Designing a minibinder against catabolite control protein A

The binder covers a largely hydrophobic helix face on catabolite control protein A from Microbacteriaceae, along with the exposed edge of a neighboring strand and some polar loops. This 63-residue minibinder pairs a strand with that edge and lays two helices over the adjoining surface. All structures and outcomes here are computed, and none has been measured.

Target sequence: MLESRPPSLAYVDGRAEAPDAADRRAGFRAALHESGGEAPAVREECGDFTRASGRAAVERLLAAGLPDAIVCANDQMALGVLDGLAEAGIDVPARVQVTGFDGIEAGRLARPRLTTVHQPMHELGRIAVSTLVERLADPSRPARSLILPVEVLLRESTL

Starting binder: GISLRSNPKYVELDLDFDGDGDSDDLKEEYFEEILEAFEDNLYSDAAELAAESAREEYDKEFS

Folding the sequences together gives this model.
């Protein structure tokens, strides 16, 4: 691919004061610095984790100029972005790439299928409760900090 | 308290169940803290899926 100019990106954020949104934003920026290429031009758009806010973000991006990729803080906003791009007749991934975060079923069923990061929701629920059970059985148990891996799901919304 | 952080590499779940009282009260209090942490730190479908899994496990353990 010809890379004669830096890529342009839009990041669609959730609510600014949500702790997890800040962590996802920081991780996104760290990955940009580690890429080793020219730094992309990045525009940040504010959403609220809803599908409707992702759709609204596309309207603003169309008015200002479409980026090469739209990175969303969650899948619901990414689906809204796909809705807005489809309504505008913009080809994904050929003209604009789209990514999300969560790994929800609706992203697997979308067209194009959504590239995203799968969070292990079933394991989160199960482990939280099993830890509760252990704590009730033995109140002397210390606090637990658990690290669960995520999985990148490469699909049709990216090249 | 209970907190959850996620980023493109991992999900971190901190589980600090603190409290005194009757075991039935603690059980319900701790479960509500889990659900609140999911609601506060996972959004929309993700929070619902984690809560559903937690409720299934809770019913399994306490039925």
């Amino acid at each position: 691919m010809l890379e004669s100019r830096p890529p342009s990106l839009a990041y669609v954020d959730g609510r600014a004061e949500a702790p997890d949104a800040a962590d996802r934003r920081a991780g996104f920026r760290a990955a940009l610095h580690e890429s080793g290429g020219e730094a992309p031009a990045v525009r940040e758009e504010c959403g609220d984790f809803t599908r409707a806010s992702g759709r609204a973000a596309v309207e603003r991006l169309l008015a200002a100029g479409l980026p090469d990729a739209i990175v969303c803080a969650n899948d619901q906003m990414a689906l809204g972005v796909l809705d807005g791009l489809a309504e505008a007749g913009i080809d994904v991934p050929a003209r604009v790439q789209v990514t999300g975060f969560d790994g929800i079923e609706a992203g697997r069923l979308a067209r194009p299928r959504l590239t995203t990061v799968h969070q292990p929701m079933h394991e989160l629920g199960r482990i939280a409760v099993s830890t509760l059970v252990e704590r009730l059985a033995d109140p002397s148990r210390p606090a637990r900090s658990l690290i669960l891996p995520v999985e990148v799901l490469l699909r049709e919304s990216t090249l | 308290g209970i907190s959850l952080r996620s980023n493109p590499k991992y999900v971190e779940l901190d589980l600090d169940f603190d409290g005194d009282g009757d075991s039935d009260d603690l059980k319900e209090e701790y479960f509500e803290e889990i659900l609140e942490a999911f609601e506060d730190n996972l959004y929309s479908d993700a929070a619902e899926l984690a809560a559903e899994s937690a409720r299934e496990e809770y019913d399994k353990e306490f039925s």

Each variant is made from the best design so far and compared with it. Edited residues belong to the binder, and the residues they touch belong to the target.

Variant 1 changes Phe17 to Trp and Asn41 to Tyr. Loop residue Phe17 rests against Thr131, Leu132 and Arg135, while Asn41, in the first helix, grazes Pro19, Asp20 and Arg24. What do larger side chains do here?

Prediction: Binding is much weaker, and the binder cannot be placed reliably. Either ring might crowd the interface, but their effects cannot be separated.

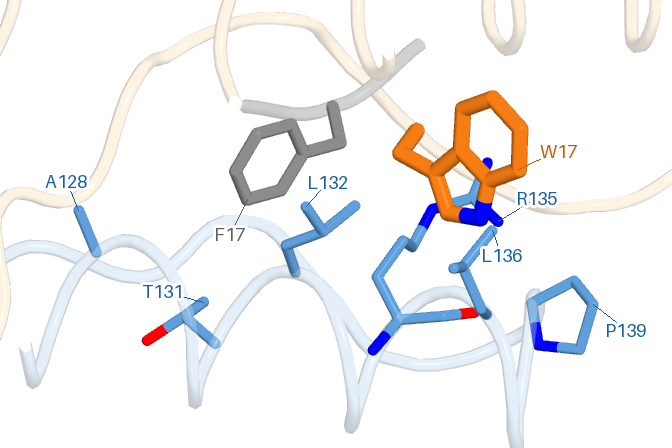
Phe17 to Trp, overlaid on the earlier pose near Thr131, Leu132 and Arg135, with the old side chain gray, the new one orange and target residues blue. Throughout, dashed lines are the polar contacts of just the one model drawn; the description keeps to bonds found in a majority of the models.

Variant 2 changes Ser6 to Pro, Asp16 to Asn and Ile34 to Leu. Strand residue Ser6 hydrogen-bonds to Asp20 and Gln119, Asp16 touches Ala143, and helical Ile34 meets Ala128, Val129 and Leu132. How does the complex respond?

Prediction: The edits greatly destabilize it. Asn16 keeps its contact, but Pro6 loses the hydrogen bonds and Leu34 reaches only Ala128. Both losses probably matter: proline has no hydrogen bond donor, and leucine branches differently from isoleucine.

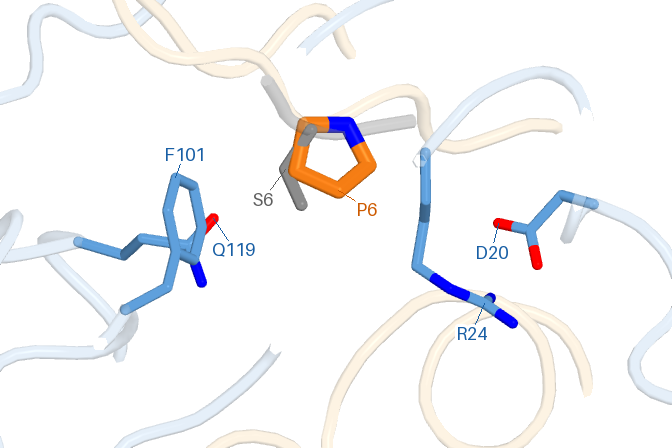
Ser6 to Pro, with the target's Asp20, Phe101 and Gln119.

Variant 3 edits the second helix, changing Leu49 to Phe and Glu61 to Gln. Leu49 lies against Met121, and Glu61 against Val133. Is binding predicted to tighten or loosen?

Prediction: It loosens sharply. Both contacts survive and the new ring also reaches Ile104, but binder Glu12 loses its hydrogen bond to target Ser145. The ring's bulk may shift the binder, though the contacts hardly explain so large a drop.

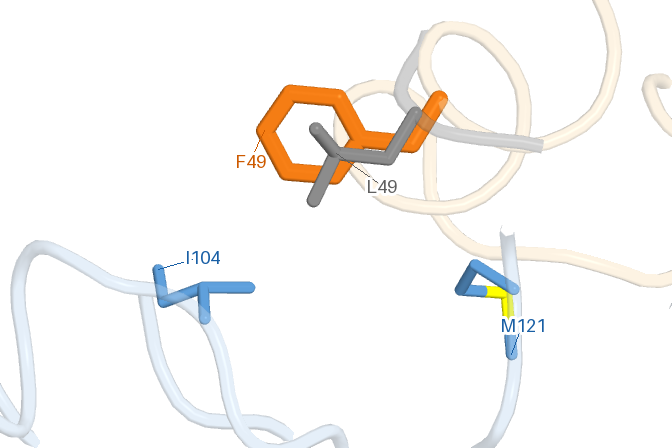
Leu49 to Phe, with the target's Ile104 and Met121.

Variant 4 changes Lys27 to Met and Ala50 to Ile, one in each helix. Lys27 leans on Leu136, and Ala50 just brushes Met121 and Gly125. What follows from the added hydrophobicity?

Prediction: The variant binds far more weakly, with no dependable pose. Branched isoleucine may fit poorly where alanine sat, although the methionine could also be responsible.

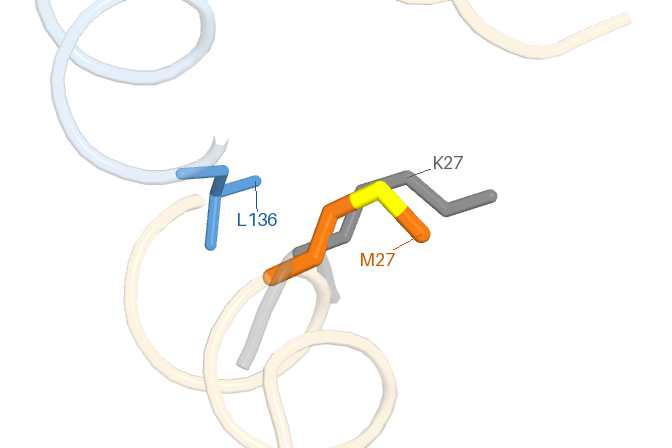
Lys27 to Met, beside the target's Leu136.

Variant 5 changes Ala50 to Glu and Glu57 to Ile, both in the second helix. Ala50 sits close to Met121, and Glu57 lies across Arg126 and Val129. What does relocating a negative charge do?

Prediction: Binding is weaker. Glu50 now presses on Met121, and Ile57 keeps both neighbors. The charge has left a target arginine for a nonpolar setting, a likely cost.

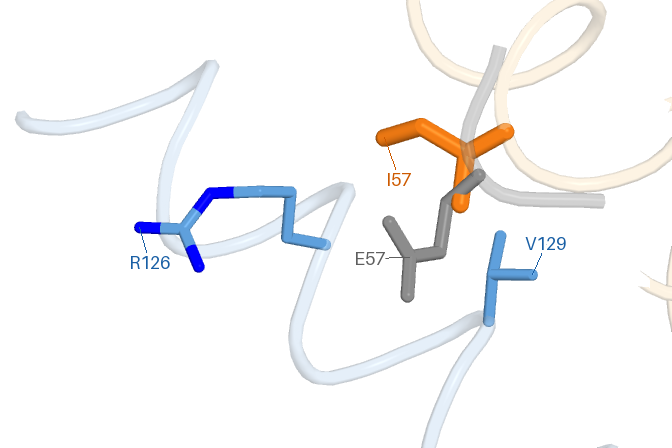
Glu57 to Ile, with the target's Arg126 and Val129.

Variant 6 changes three helix residues: Leu26 to Met, Phe38 to Met and Phe62 to Val. Leu26 skims Leu136, Phe38 covers Leu124 and Gly125, and Phe62 covers Val133 and Leu136. How does this set fare?

Prediction: The complex is strongly destabilized, and its arrangement is uncertain. Removing two rings plausibly leaves the target's hydrophobic helix poorly covered.

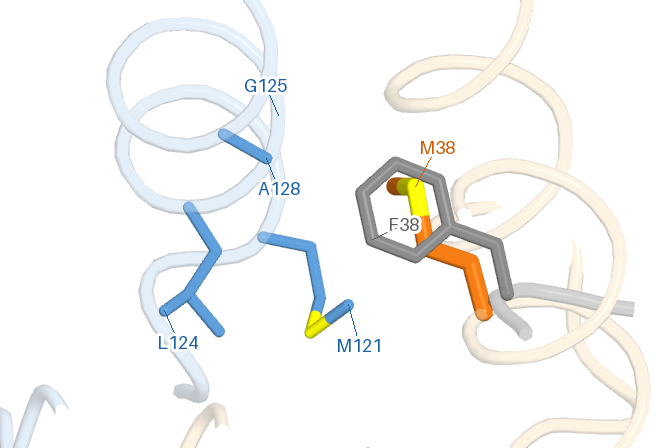
Phe38 to Met, with the target's Met121, Leu124 and Gly125.

Variant 7 changes Val11 to Phe, Asp16 to Leu and Glu57 to Asp. On the pairing strand, Val11 nestles against Gln119 and Leu124, and Asp16 touches Ala143. Glu57 spans Arg126 and Val129. What is the effect?

Prediction: The binder holds much more weakly and finds no convincing position. Phenylalanine may be too big for the valine's space, and aspartate may be too short to replace glutamate.

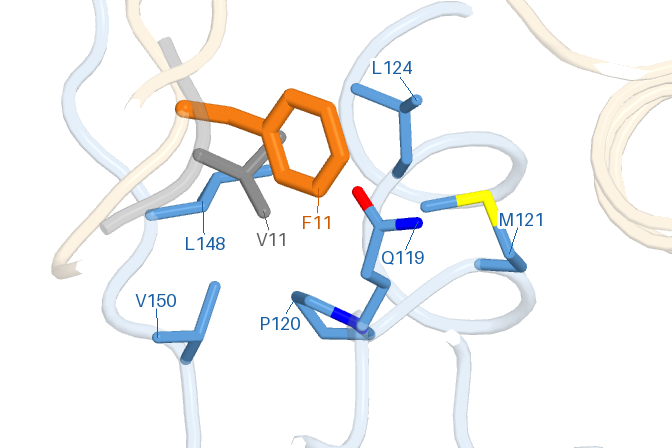
Val11 to Phe, with the target's Gln119, Leu124 and Leu148.

Variant 8 changes Leu15 to Gln, Phe17 to Gln and Tyr43 to Val. Strand residue Leu15 touches Ala128 and Thr131, Phe17 covers Leu132 and its neighbors, and loop residue Tyr43 meets Asp20 and Phe49. Which way does the prediction move?

Prediction: Binding is far weaker, with no trustworthy pose. Two polar amides probably make a poor cover for the nonpolar helix face, and the valine's share is unknown.

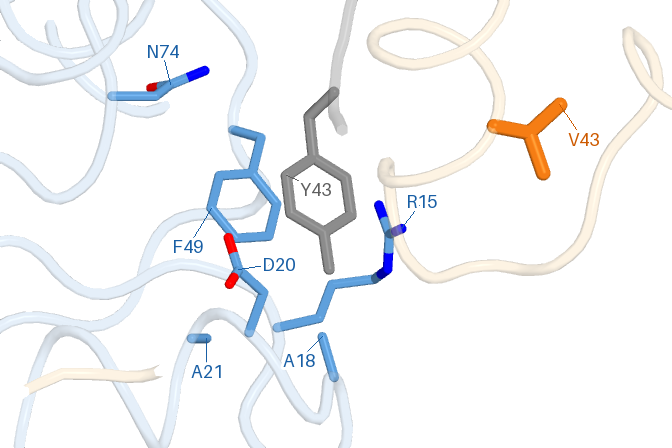
Tyr43 to Val, overlaid on the earlier pose near the target's Asp20, Phe49 and Asn74.

Variant 9 changes Tyr10 to Val, Ser23 to Phe and Leu42 to Ile. Strand residue Tyr10 lies on Ile147. Helical Ser23 is barely within reach of Leu136, as is loop residue Leu42 of Gln119, Met121 and Leu124. What happens?

Prediction: The edits destabilize the complex severely, leaving the binder's placement unresolved. Valine may cover Ile147 less well, but no single cause can be identified.

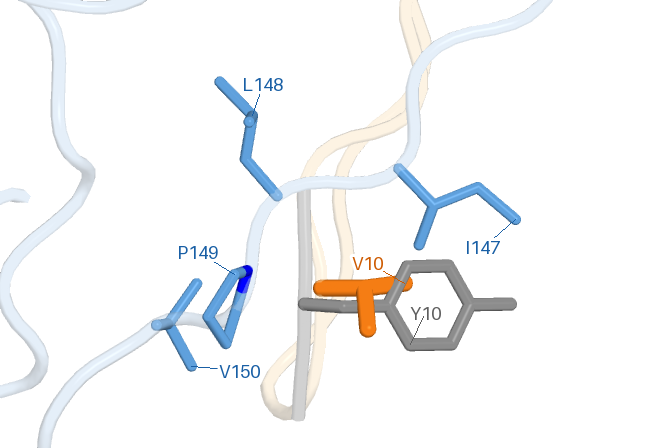
Tyr10 to Val, with the target's Ile147 and Pro149.

Variant 10 changes Glu12 to Gln and Ser23 to Ala. On the pairing strand, Glu12 hydrogen-bonds to Ser145 and touches Ile147, while Ser23 lies at the fringe near Leu136. How does it compare?

Prediction: It binds more tightly and becomes the best design so far, so both edits carry forward. Their contacts are unchanged and do not explain the gain. Glutamine keeps the hydrogen bond without a charge, and alanine favors helices, so either could help.

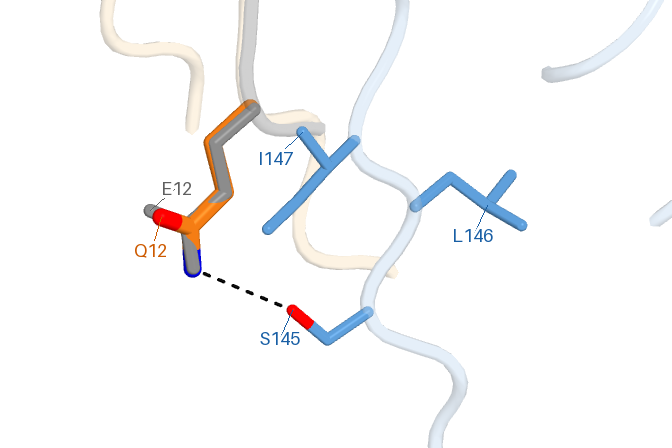
Glu12 to Gln, with the target's Ser145 and Ile147.

Variant 11 changes Phe17 to Gln, Leu49 to Arg and Glu57 to Asp. Phe17 rests on Thr131, Leu132 and Arg135, Leu49 on Met121, and Glu57 on Arg126 and Val129. What does a more polar interface bring?

Prediction: Binding is much weaker, and no clear pose emerges. All three edits reduce nonpolar surface or add charge against the target helix, which probably undermines packing.

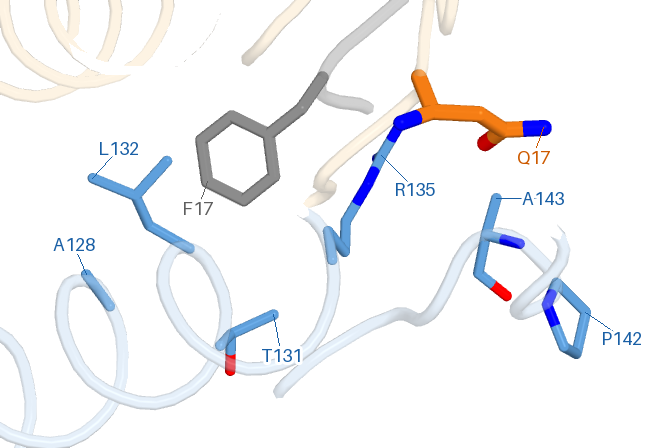
Phe17 to Gln, with the target's Thr131, Leu132 and Arg135.

Variant 12 changes Tyr43 to Thr, Ser44 to Pro and Leu49 to Ile, around the start of the second helix. Tyr43 touches Ala18, Asp20 and Phe49, Ser44 grazes Gln76, and Leu49 meets Met121. How does the complex fare?

Prediction: The edits stabilize it, and all three enter the best design so far. Thr43 hydrogen-bonds to Asp102 and touches Asn74 and Phe49, Pro44 also meets Phe49, and Ile49 stays on Met121. The new bond and a proline suited to a helix start may outweigh binder Asp45 now lying near the like-charged target Asp102. No edit can be credited alone.

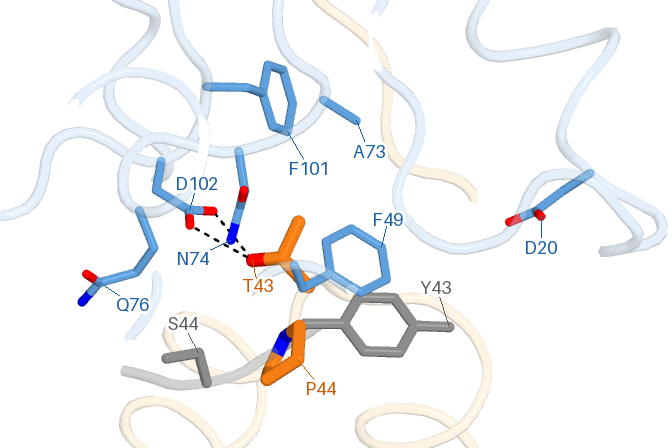
Tyr43 to Thr and Ser44 to Pro, with the target's Phe49, Asn74 and Asp102.

Variant 13 changes Phe17 to Gln, Tyr30 to Leu and Ala46 to Arg. Phe17 and first-helix Tyr30 both touch Leu132, and second-helix Ala46 touches Met121. What is the net result?

Prediction: The variant binds much more weakly, even though Arg46 forms a salt bridge with Asp102 and a hydrogen bond to Gln119. Leu30 still meets Leu132, but Gln17 keeps only its backbone bond to Arg135. The lost ring packing may outweigh the polar gains.

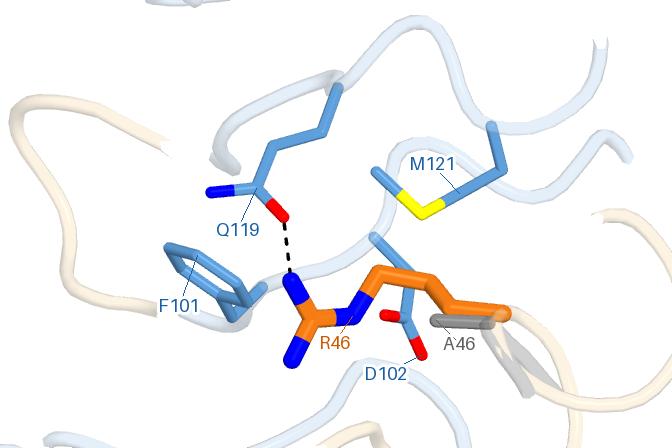
Ala46 to Arg, with the target's Phe101, Asp102, Gln119 and Met121.

Variant 14 changes Leu13 to Val, Phe17 to Trp and Ile49 to Tyr. From the pairing strand, Leu13 reaches Leu124, Ala128 and Leu146. Phe17 sits on Thr131, Leu132 and Arg135, and Ile49 on Met121. What does redistributing bulk do?

Prediction: It weakens binding. Trp17 and Tyr49 preserve their predecessors' contacts, whereas Val13 retains only its backbone pairing with Leu146. Valine seems too short here, though the larger rings may contribute.

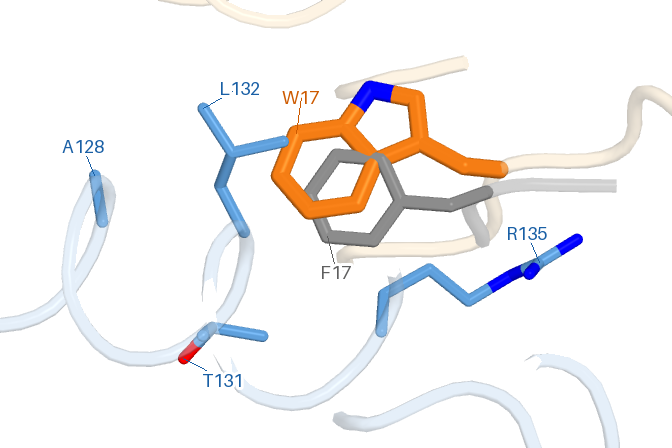
Phe17 to Trp, with the target's Thr131, Leu132 and Arg135.

Variant 15 changes Val11 to Asn and Leu42 to Val. Val11 touches Gln119 and Leu124 and pairs with Leu148. Leu42 now also touches Leu124, and its backbone bonds to Arg15. What is the outcome?

Prediction: The complex is greatly destabilized. Asn11 keeps the pairing and Leu124 but loses Gln119, while Val42 leaves Leu124 and bonds to Asp20 in place of Arg15. Poorer hydrophobic cover for Leu124 is a likely reason.

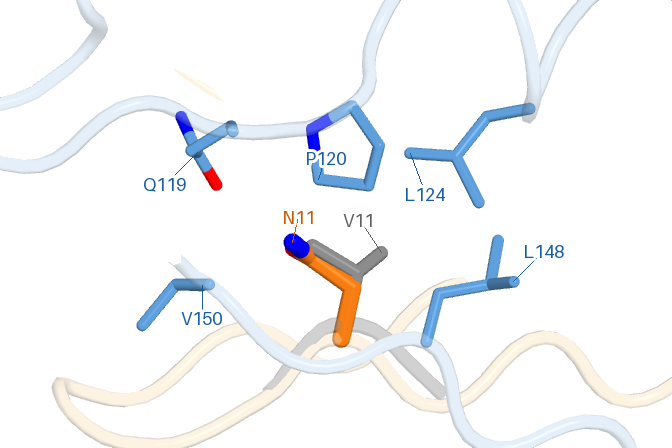
Val11 to Asn, with the target's Gln119, Leu124 and Leu148.

Variant 16 changes Ile34 to Asp, Asn41 to Tyr and Glu61 to Gly. Ile34 sits on Ala128 and Leu132, Asn41 brushes Arg15 and Asp20, and Glu61 touches Val133. How do these helix edits fare?

Prediction: Binding is far weaker, and the pose is undetermined. Burying aspartate against a nonpolar patch is probably costly, and glycine may loosen the helix. Tyr41 also accompanied a lost pose in variant 1.

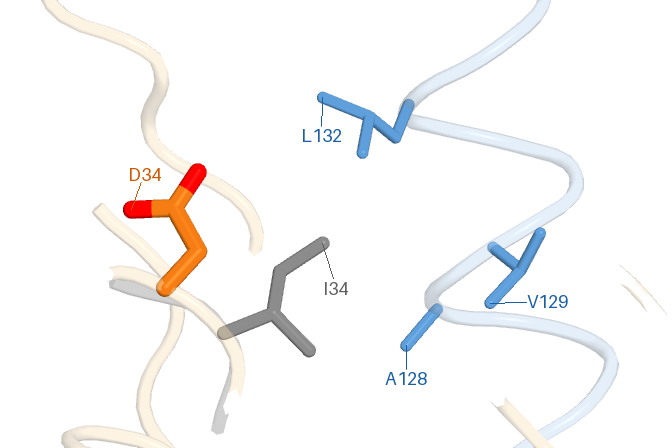
Ile34 to Asp, with the target's Ala128, Val129 and Leu132.

Variant 17 changes Phe38 to Asn and Ile49 to Phe. Phe38 lies over Leu124 and Gly125, and Ile49 against Met121. What comes of moving a ring between the helices?

Prediction: The variant binds much more weakly and has no reliable placement. Asparagine probably cannot fill the space over the target's glycine, and every variant with a ring at binder position 49 has lost ground.

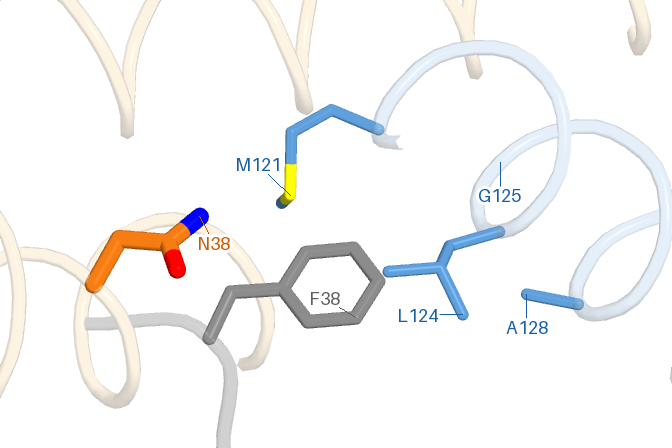
Phe38 to Asn, with the target's Leu124, Gly125 and Ala128.

The best design overall is variant 12, which carries Gln12, Ala23, Thr43, Pro44 and Ile49. It is predicted to bind far more tightly than the starting design, with a confidently modelled interface.

Final binder: GISLRSNPKYVQLDLDFDGDGDADDLKEEYFEEILEAFEDNLTPDAAEIAAESAREEYDKEFS

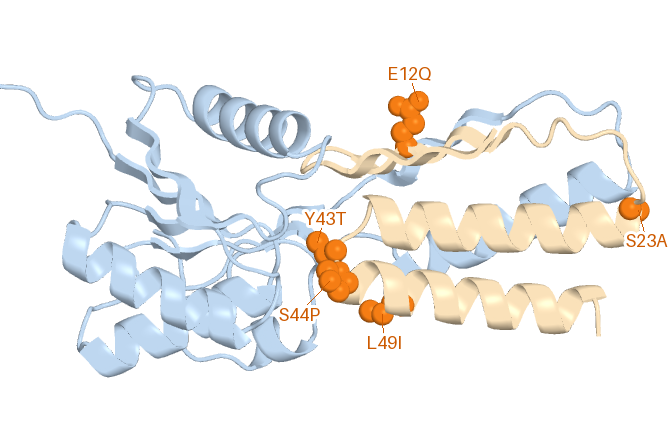
The final complex, with the target pale blue, the binder pale orange and side chains that differ from the start as orange spheres.

Because edits always came in groups, preferences at single positions are inferences. The predictions favor a binder strand whose Val11, Leu13 and Leu15 pair with the target's Leu148, Leu146 and Arg144 and turn nonpolar side chains toward its helix. They favor broad hydrophobic cover of that helix from target Met121 to Leu136, with rings at binder positions 17, 38 and 62, isoleucine at 34 and a branched aliphatic residue at 49.

Around this core, the favored binder has Ser6 bonding to target Gln119, Gln12 to Ser145 and Thr43 to Asp102, with Pro44 on target Phe49 and Glu57 beside Arg126. The predictions argue against polar replacements at binder positions 11, 17, 34 and 38, shortening Leu13, and adding bulk at 11, 41, 49 or 50. An added salt bridge is not enough to offset accompanying losses in packing.